Substitutions in a Minibinder Against a DUF6634 Family Protein

The target is a DUF6634 family protein from Rhizobium; the sequence shown may be one domain of it.

Target sequence: MNKFQWIDNVATERLLKDIRKANRGEFDASALADAPLLEHAKIIRGYCFALSGVVTGHPRLEDDKEILTSQLFWMDEELGICRSMNRWYRLARPNIKGH

Starting binder, 92 residues: SKTKKKEKQIRKLLKKLEKAIGNPKKIKKISKKIRKKLIKAAKTSNNGDLFQSAAMTSLELLLSPKAKGNKDLIELFNTAYSIIAAKQGLGY

Predicted structure:
Amino acid sequence: MNKFQWIDNVATERLLKDIRKANRGEFDASALADAPLLEHAKIIRGYCFALSGVVTGHPRLEDDKEILTSQLFWMDEELGICRSMNRWYRLARPNIKGH
Amino acid sequence: SKTKKKEKQIRKLLKKLEKAIGNPKKIKKISKKIRKKLIKAAKTSNNGDLFQSAAMTSLELLLSPKAKGNKDLIELFNTAYSIIAAKQGLGY
């Protein structure tokens, strides 16, 4: 019995679909609009790379909670988006005071 | 050390898996061997790079048209990621 196999194929196939589209520069506009926002995002290394940050608009968490995402599989800092195992996140840019 | 030898064996198998991308029979054989070794290594290894490497290698191969939808690679990914999630937590 494989006691470590508790990720179903649906989640993995969704991840693959999302990454293939992202690799082509294609994104589902509604999925990104619903994506939570991470402020002060930092890459954290445990057993995998993940992001820490302060979240807004997470479907299960109150705003301003400090979280650690699931493993990071795709990221574009210029576009300000990333894909963890669970969902898309938008990345807030540092607040830069300019003229 | 005995743990580091097991990790080295898994890394060699992952390189062989990459080279087998066009051969579904080799993918099935090698991925089964890797999965068994990963489950055993999870009991003693704290090396997250190993498990992340297995997850990323299987994912990268699945992104290739040559191995798209390969069920043995999906199962390898699920095994590696389940170990990561058991060690680090599922995350958000």

Nothing here has been measured: the structures, the contacts and every effect on binding are computed predictions.

The first variant carries two substitutions, D49E in helix 3 and K87Y in helix 4 of the binder. In silico, its predicted affinity declines relative to the starting design, which stays the current lead. D49 forms a salt bridge with the target's R45, and E49 keeps it while also resting against that residue. K87 lies against the target's Y47, and so does Y87. The visible loss is nearby, where the binder's N46 gives up its hydrogen bond to Y47. That may contribute to the decline, but the pair cannot be separated.

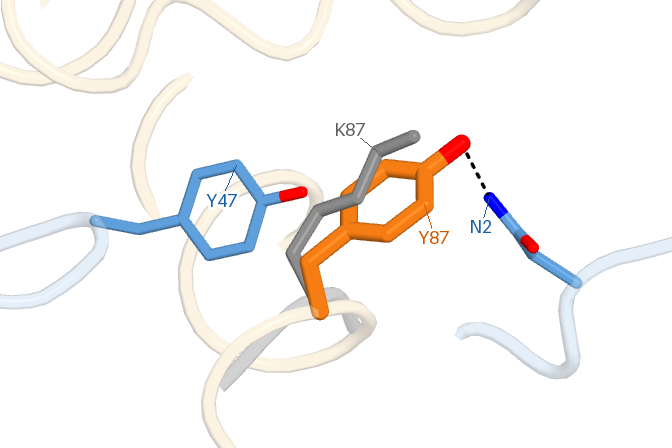
Close-up of K87Y near the target's N2 and Y47, with the old side chain in gray, the new one in orange and the target's residues in blue. In every panel, a dashed line is a polar contact in that particular model; the text goes by what most predictions agree on, which may be fewer bonds.

The next variant combines L63W, in helix 3, with G91A, in the loop near the binder's C-terminus. Applied to this binder, the pair is predicted to be detrimental to binding the target, and the lead is unchanged. L63 sits against the target's L16 and I19. W63 covers both and reaches R20 as well, while A91 gains a backbone hydrogen bond to the target's R60. Against these gains, the binder's Q52 loses its packing on C48 and K68 its packing on R20. Perhaps the much larger tryptophan fits only by shifting its neighbors.

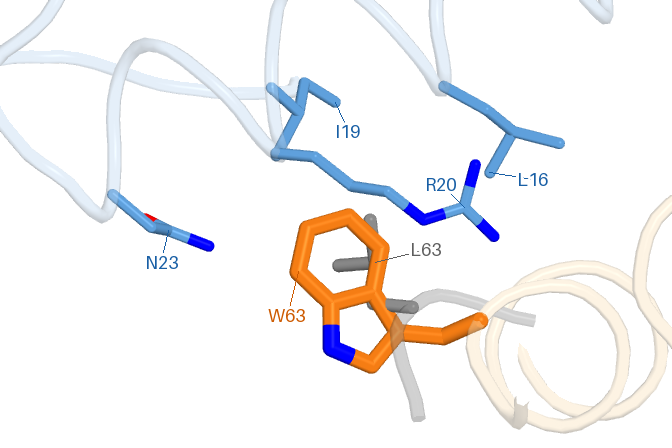
Close-up of L63W beside the target's L16, I19, R20 and N23.

Four substitutions come together next: G48L in helix 3, S82M and I84N in helix 4, and G91W in the C-terminal loop. Under this set, the interface with the target is predicted to become weaker, so the lead does not change. S82's side chain hydrogen-bonds to the backbone of the target's F4 and W6; M82 has no such bond and packs on W6 and I7 instead. I84 packs on the target's C48, a contact N84 lacks. L48 gains Y47 and W91 gains W6, but the binder's D49 loses its salt bridge with R45. A plausible reading is that the new greasy contacts do not repay the lost polar ones, though no single substitution can be blamed.

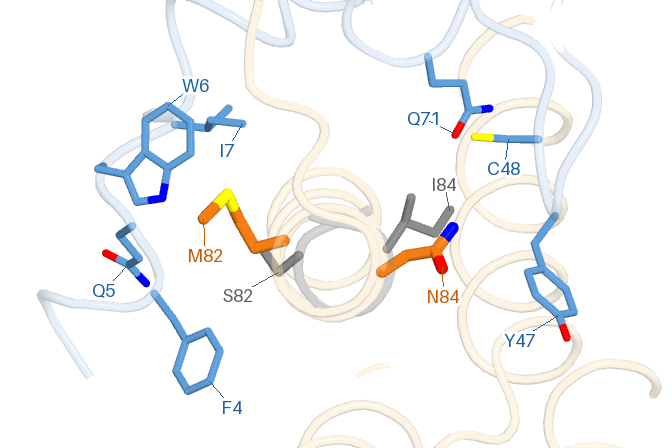
Close-up of S82M and I84N, with the target's F4, Q5, W6, I7, Y47, C48 and Q71.

Now consider E75L, in helix 4, together with Y92W, in the C-terminal loop. If I had to sum up this pair in a word, the predicted effect would be neutral, and the lead stays put. E75 only grazes the target's Q5, and L75 has no lasting contact. Y92 packs on the target's H58, L61 and I67, and its backbone bonds with L68, S70 and Y89. W92 keeps the packing and adds R60, but loses the backbone bond with S70. Both side chains are large and aromatic, which may be why so little changes.

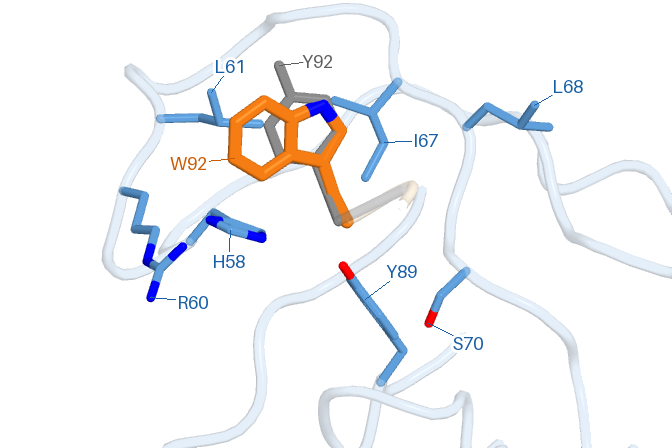
Close-up of Y92W among the target's H58, R60, L61, I67, L68, S70 and Y89.

The following variant has one substitution, K68E, in the loop between helices 3 and 4. In silico, its predicted affinity improves over the current lead, and K68E is carried forward. K68 lies against the target's R20, placing two positive charges close together. E68 occupies the same spot and still packs on R20, but now the charges are opposite. Replacing repulsion with attraction is the likely reason for the gain.

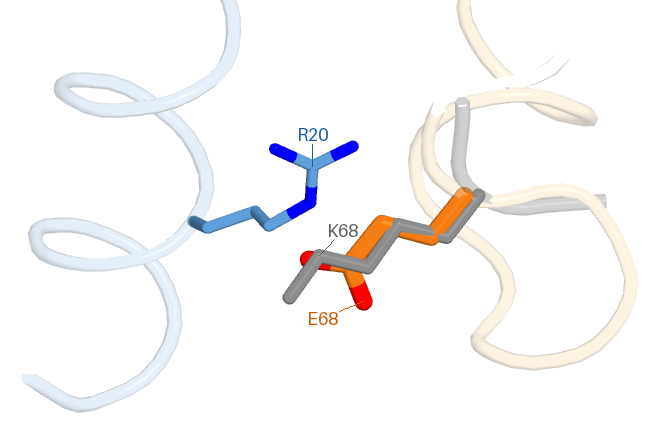
Close-up of K68E facing the target's R20.

On this new lead, the next variant tests G91Q in the C-terminal loop. Applied to this binder, G91Q is predicted to be detrimental to binding the target, and it is dropped. G91's backbone hydrogen-bonds to the target's N86, while Q91 merely brushes N86 and R60. Next door, Y92 loses its packing on I67 and its backbone bond with L68. Elsewhere the binder's Q52 and Y81 pick up hydrogen bonds to the target's backbone, evidently without making up the difference. Glycine has no side chain to accommodate, so the added bulk may be what disturbs this loop.

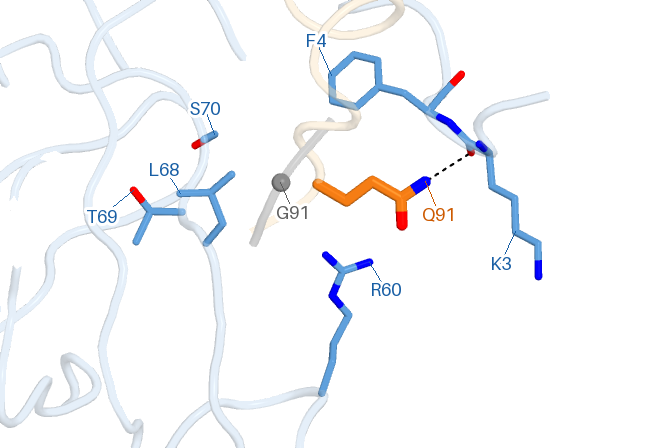
Close-up of G91Q near the target's K3, F4, R60, L68, T69 and S70.

Next comes L59R, in the middle of helix 3. Under L59R, the interface with the target is predicted to become much weaker, and the lead stands. L59 packs on the target's L16 and F73, both hydrophobic. R59 gives up that packing, and its side chain hydrogen-bonds to the backbone of F73 instead. The binder's F51 and Q52 gain contacts with Y47 and F49, but the modelled loss remains large. A likely cause is that a charged side chain is poorly suited to a greasy patch.

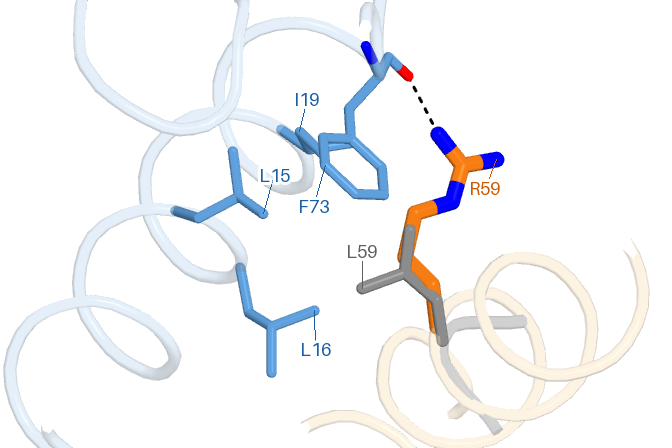
Close-up of L59R against the target's L15, L16, I19 and F73.

Another set of four follows: A41L and A42G in helix 2, Q52Y in helix 3, and S64N in the loop after it. If I had to sum up the set in a word, it would be better, as a prediction, and all four are carried forward. Positions 41 and 64 make no lasting contact before or after, and position 42 only grazes the target's F4. The clear change is at 52. Q52 packs on C48 and hydrogen-bonds to Q71; Y52 loses that bond but packs on C48, F49 and Q71. The broader aromatic surface may help, but the four arrive together, so the gain cannot be assigned to Y52 alone.

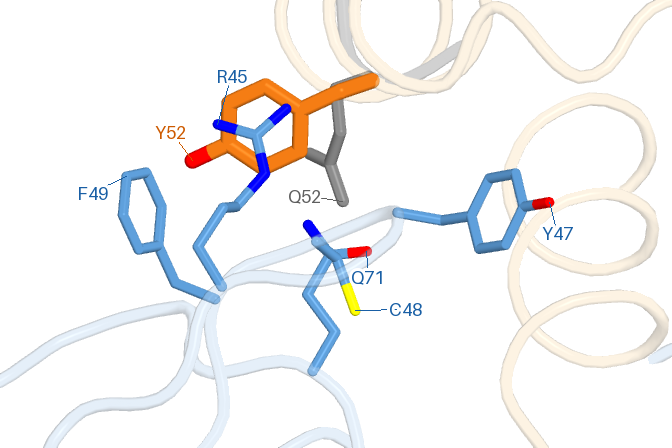
Close-up of Q52Y with the target's R45, Y47, C48, F49 and Q71.

From this lead, the next variant pairs Y52W with L62F, both in helix 3. In silico, its predicted affinity declines sharply relative to the current lead, which is kept. Y52 packs on the target's C48, F49 and Q71, while L62 packs on L16 and its backbone bonds to R20. With both replaced, the model no longer settles on a reliable placement, so the new contacts cannot be read. Both new side chains are bulkier, and crowding is one possible explanation.

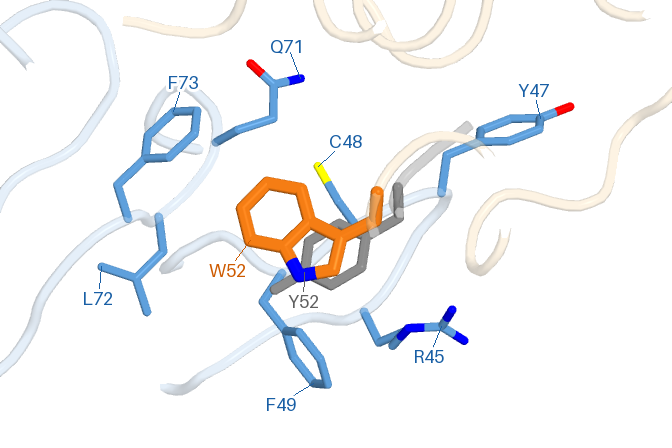
Close-up of Y52W around the target's R45, Y47, C48, F49, Q71, L72 and F73.

Four substitutions are combined next: L62D in helix 3, N78T in helix 4, and L90N and G91Q in the C-terminal loop. Applied to this binder, they are predicted to be strongly detrimental to binding the target, and none is kept. L62 packs on the target's L16. N78 packs on I7 and hydrogen-bonds to N9 and T12. L90 and G91 make only light contact. The placement of the variant is again too uncertain to interpret. A negative charge facing L16 is one likely problem, but the set does not isolate it.

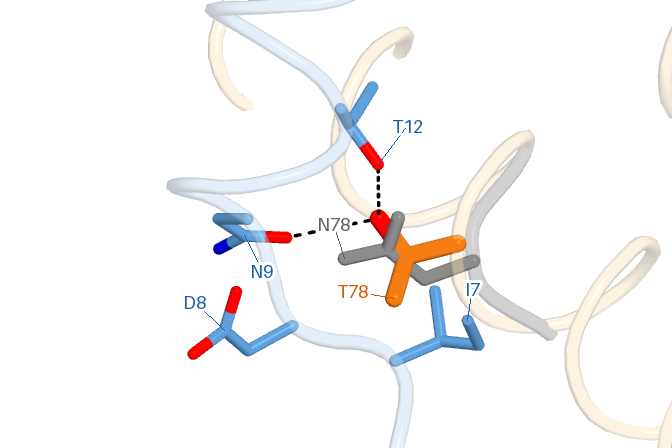
Close-up of N78T by the target's I7, D8, N9 and T12.

Y52F comes next, alone, in helix 3. Under Y52F, the interface with the target is predicted to become far weaker, so Y52 stays. The contacts do not explain this: Y52 and F52 both pack on the target's C48, F49 and Q71, and nothing else is seen to change. The two side chains differ only by a hydroxyl group, so that polar group presumably matters, in a way the modelled contacts do not show.

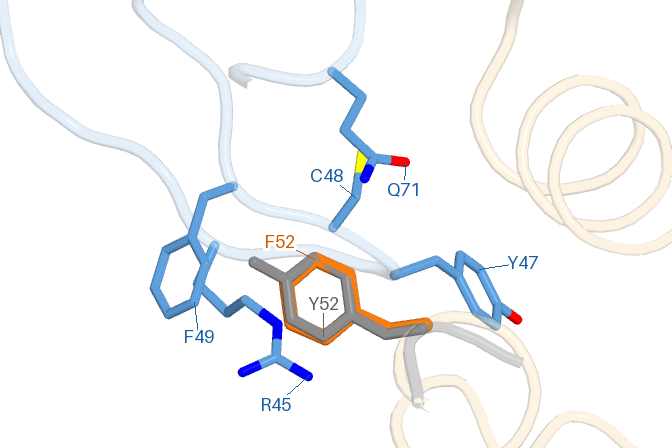
Close-up of Y52F beside the target's R45, Y47, C48, F49 and Q71.

The same exchange is then made in the C-terminal loop, as Y92F. If I had to sum it up in a word, the predicted effect would be neutral, and the lead keeps Y92. F92 retains every contact of Y92: packing on the target's H58, L61 and I67, and backbone bonds with L68, S70 and Y89. The tyrosine's hydroxyl has no listed partner, so its removal probably costs little here.

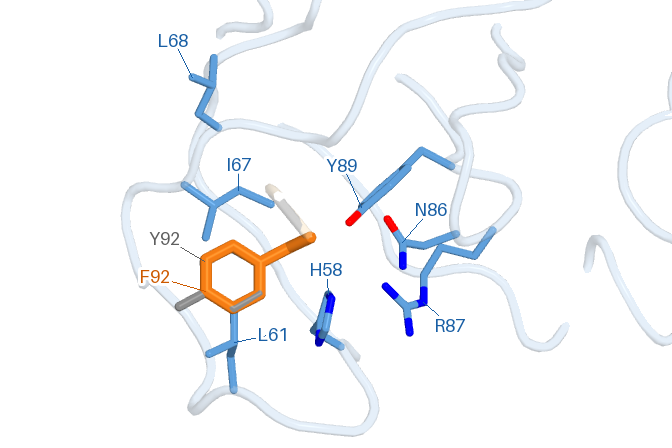
Close-up of Y92F with the target's H58, L61, I67, L68, N86, R87 and Y89.

The next variant holds G48V and L63S in helix 3, with F77L and A86I in helix 4. In silico, its predicted affinity falls far below that of the current lead, which does not change. L63 packs on the target's L16 and I19, F77 on T12, F73 and M85, and A86 on F4, while G48 only grazes R45 and Y47. No trustworthy placement emerges for the variant. Exchanging L63 for a small polar serine probably removes useful hydrophobic contact, though any of the four could be involved.

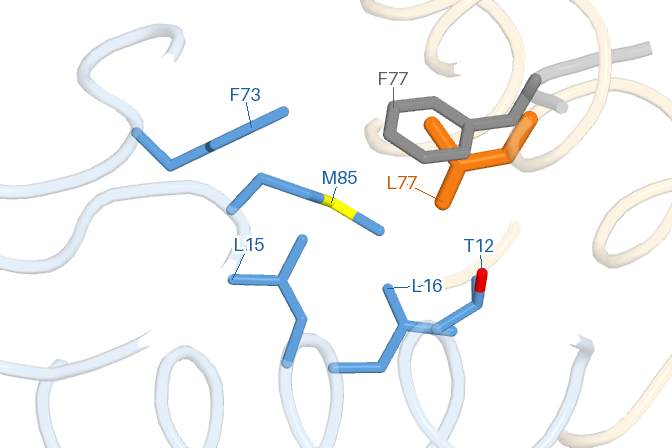
Close-up of F77L among the target's T12, L15, L16, F73 and M85.

Another group of four is G42P and K43R in helix 2, L59A in helix 3, and Y92Q in the C-terminal loop. Applied to this binder, the group is predicted to be severely detrimental to binding the target, and it is set aside. L59 packs on the target's L16 and F73, whereas A59 only grazes L16. Q92 keeps L61 and I67 but loses H58 and the backbone bond with S70. E68 does gain a salt bridge with R20, yet the binder's N46 lets go of Y47. The loss of hydrophobic and aromatic surface is a reasonable suspect, with the individual shares unknown.

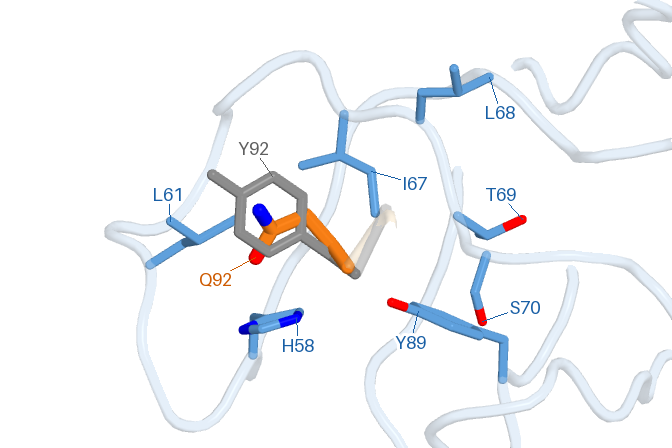
Close-up of Y92Q with the target's H58, L61, I67, L68, T69, S70 and Y89.

L62M, in helix 3, and I84L, in helix 4, are tested as a pair. Under these two, the interface with the target is predicted to become much weaker, and the lead remains. M62 keeps both contacts of L62, the packing on L16 and the backbone bond to R20. I84 packs on the target's Y47 and C48, while L84 holds only Y47. Nearby, the binder's N46 loses Y47 and Y52 loses F49. The altered side-chain shapes may loosen this region, but such modest changes only partly account for so large a drop.

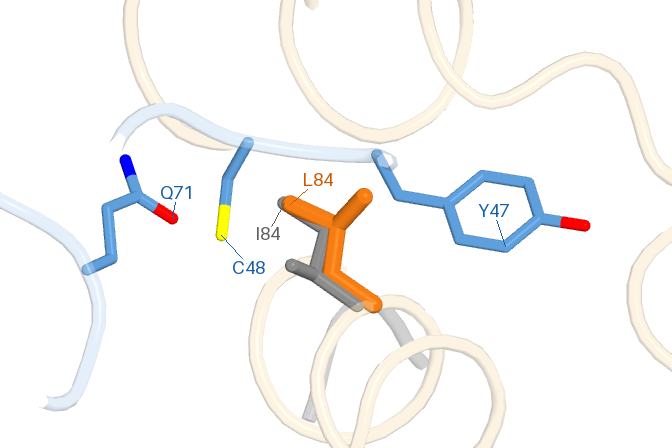
Close-up of I84L near the target's Y47, C48 and Q71.

G42A, in helix 2, restores the residue of the starting design. If I had to sum it up in a word, the predicted effect would be neutral, so the lead keeps G42. G42 barely meets the target's F4, while A42 packs on it. The methyl group is small, which may be why the added contact counts for little. The result also suggests that A42G contributed little to the earlier four-part gain.

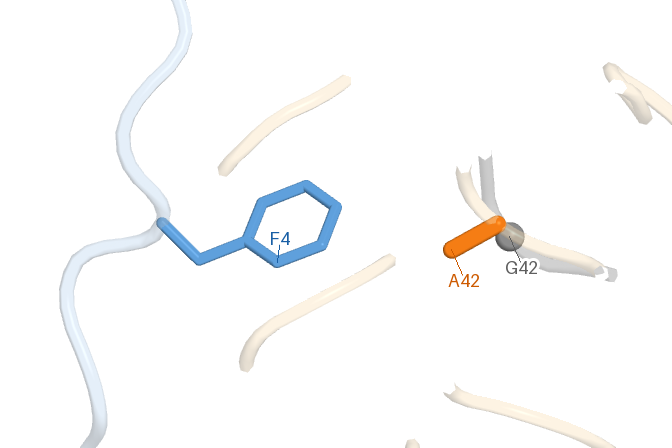
Close-up of G42A facing the target's F4.

The next variant joins R11K, in helix 1, with A55E, in helix 3. In silico, its predicted affinity improves over the current lead, and both substitutions are carried forward. Position 11 has no lasting contact with the target before or after. A55 has none either, but E55 hydrogen-bonds to the target's Q71 and packs on F73. In exchange, the binder's Y52 loses Q71 and L59 loses L16. The new polar contact is the likeliest source of the gain, although R11K is not separated from it.

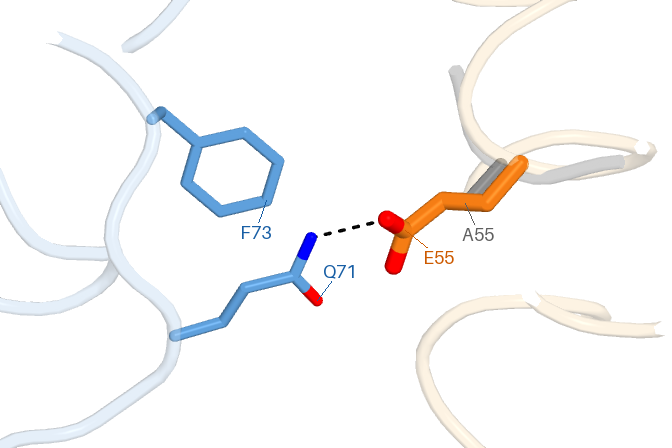
Close-up of A55E with the target's Q71 and F73.

E55D then shortens the new side chain in helix 3. Applied to this binder, E55D is predicted to be neutral for binding the target, and the lead keeps E55. D55 retains the hydrogen bond to the target's Q71 but no longer packs on F73. The binder's Y52 and L59 regain Q71 and L16, while I74 loses T12. Aspartate carries the same acidic group as glutamate, which probably explains the similar result.

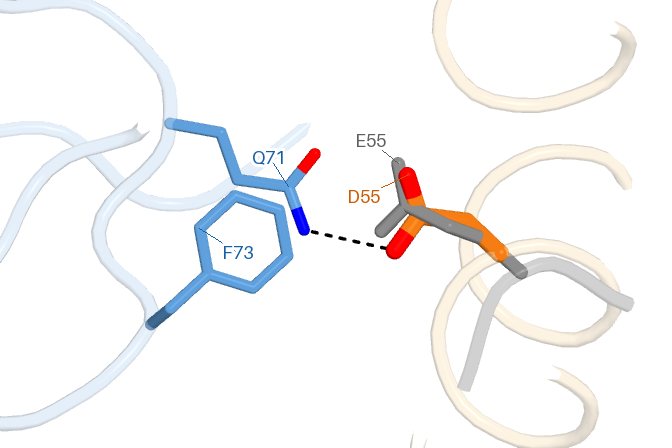
Close-up of E55D with the target's Q71 and F73.

The last variant pairs E55A, in helix 3, with Y81F, in helix 4. Under these two, the interface with the target is predicted to become far weaker, and the lead is unchanged. A55 has no lasting contact, so the hydrogen bond to Q71 and the packing on F73 both go. Y81 packs on the target's I7 and M85; F81 keeps these and adds Q71 and F73. More packing, then, does not rescue the variant. Losing the polar contact at 55 is a plausible cause, but losing the hydroxyl at 81 cannot be excluded.

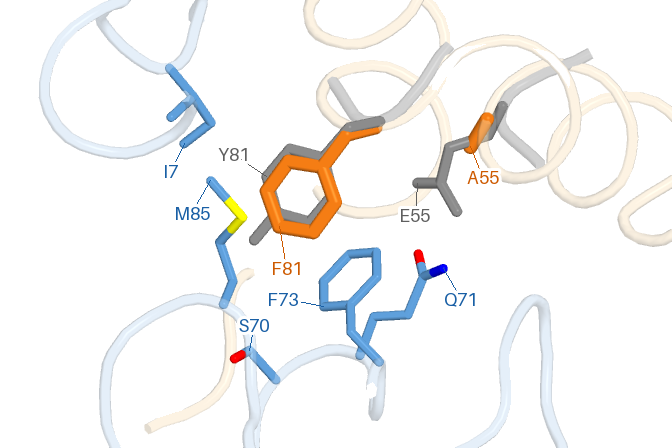
Close-up of Y81F and E55A with the target's I7, S70, Q71, F73 and M85.

The overall best is therefore the lead that carries R11K, A41L, A42G, Q52Y, A55E, S64N and K68E. It is predicted to bind far better than the starting design, and in its model E68 both packs on the target's R20 and forms a salt bridge with it.

Final design: SKTKKKEKQIKKLLKKLEKAIGNPKKIKKISKKIRKKLIKLGKTSNNGDLFYSAEMTSLELLLNPKAEGNKDLIELFNTAYSIIAAKQGLGY

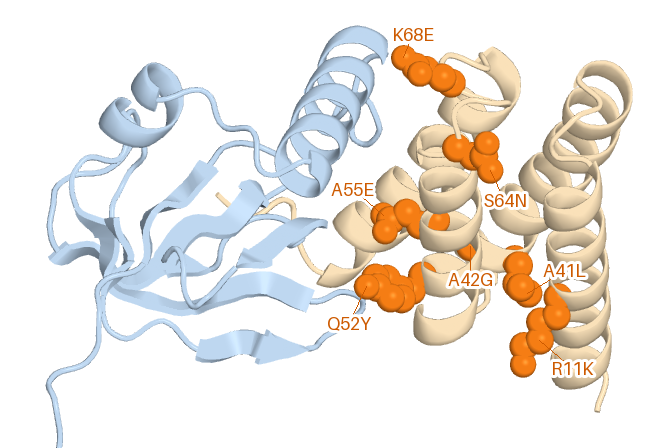
The whole final complex, with the target in pale blue, the binder in pale orange and the side chains that differ from the start as orange spheres.

What does this target want from a binder? The predictions favor matching charge first. Opposite the target's R20, position 68 calls for an acidic side chain rather than a basic one, the clearest lesson because K68E was tested alone. Position 55, facing Q71 and F73, also favors an acid, and glutamate and aspartate serve about equally well. D49 pairs with R45; glutamate keeps that salt bridge, but its one test came with K87Y and leaves its value open.

Along helix 3, L59, L62 and L63 cover the target's L16, I19 and F73. The predictions favor leaving them as leucine. Arginine at 59 is strongly disfavored on its own; the other replacements at these three positions also did worse, but always in company. Position 52 favors tyrosine over phenylalanine by a wide margin, for reasons the contacts do not reveal, and tryptophan there failed only alongside L62F.

In helix 4, F77, N78, Y81 and I84 hold the target's I7, N9, T12, F73, Y47 and C48 between them. Keeping them is the cautious choice, since every variant that altered one did worse, though none was tested alone. In the C-terminal loop, position 92 wants a large aromatic, with tyrosine and phenylalanine equivalent and tryptophan apparently close. Beside it, G91 is best left alone: glutamine does worse by itself, and alanine and tryptophan appear only in variants that also decline. Position 42, by contrast, accepts glycine or alanine.

What the predictions advise against is placing charge on the leucine patch, adding bulk at G91, or assuming that more packing means stronger binding.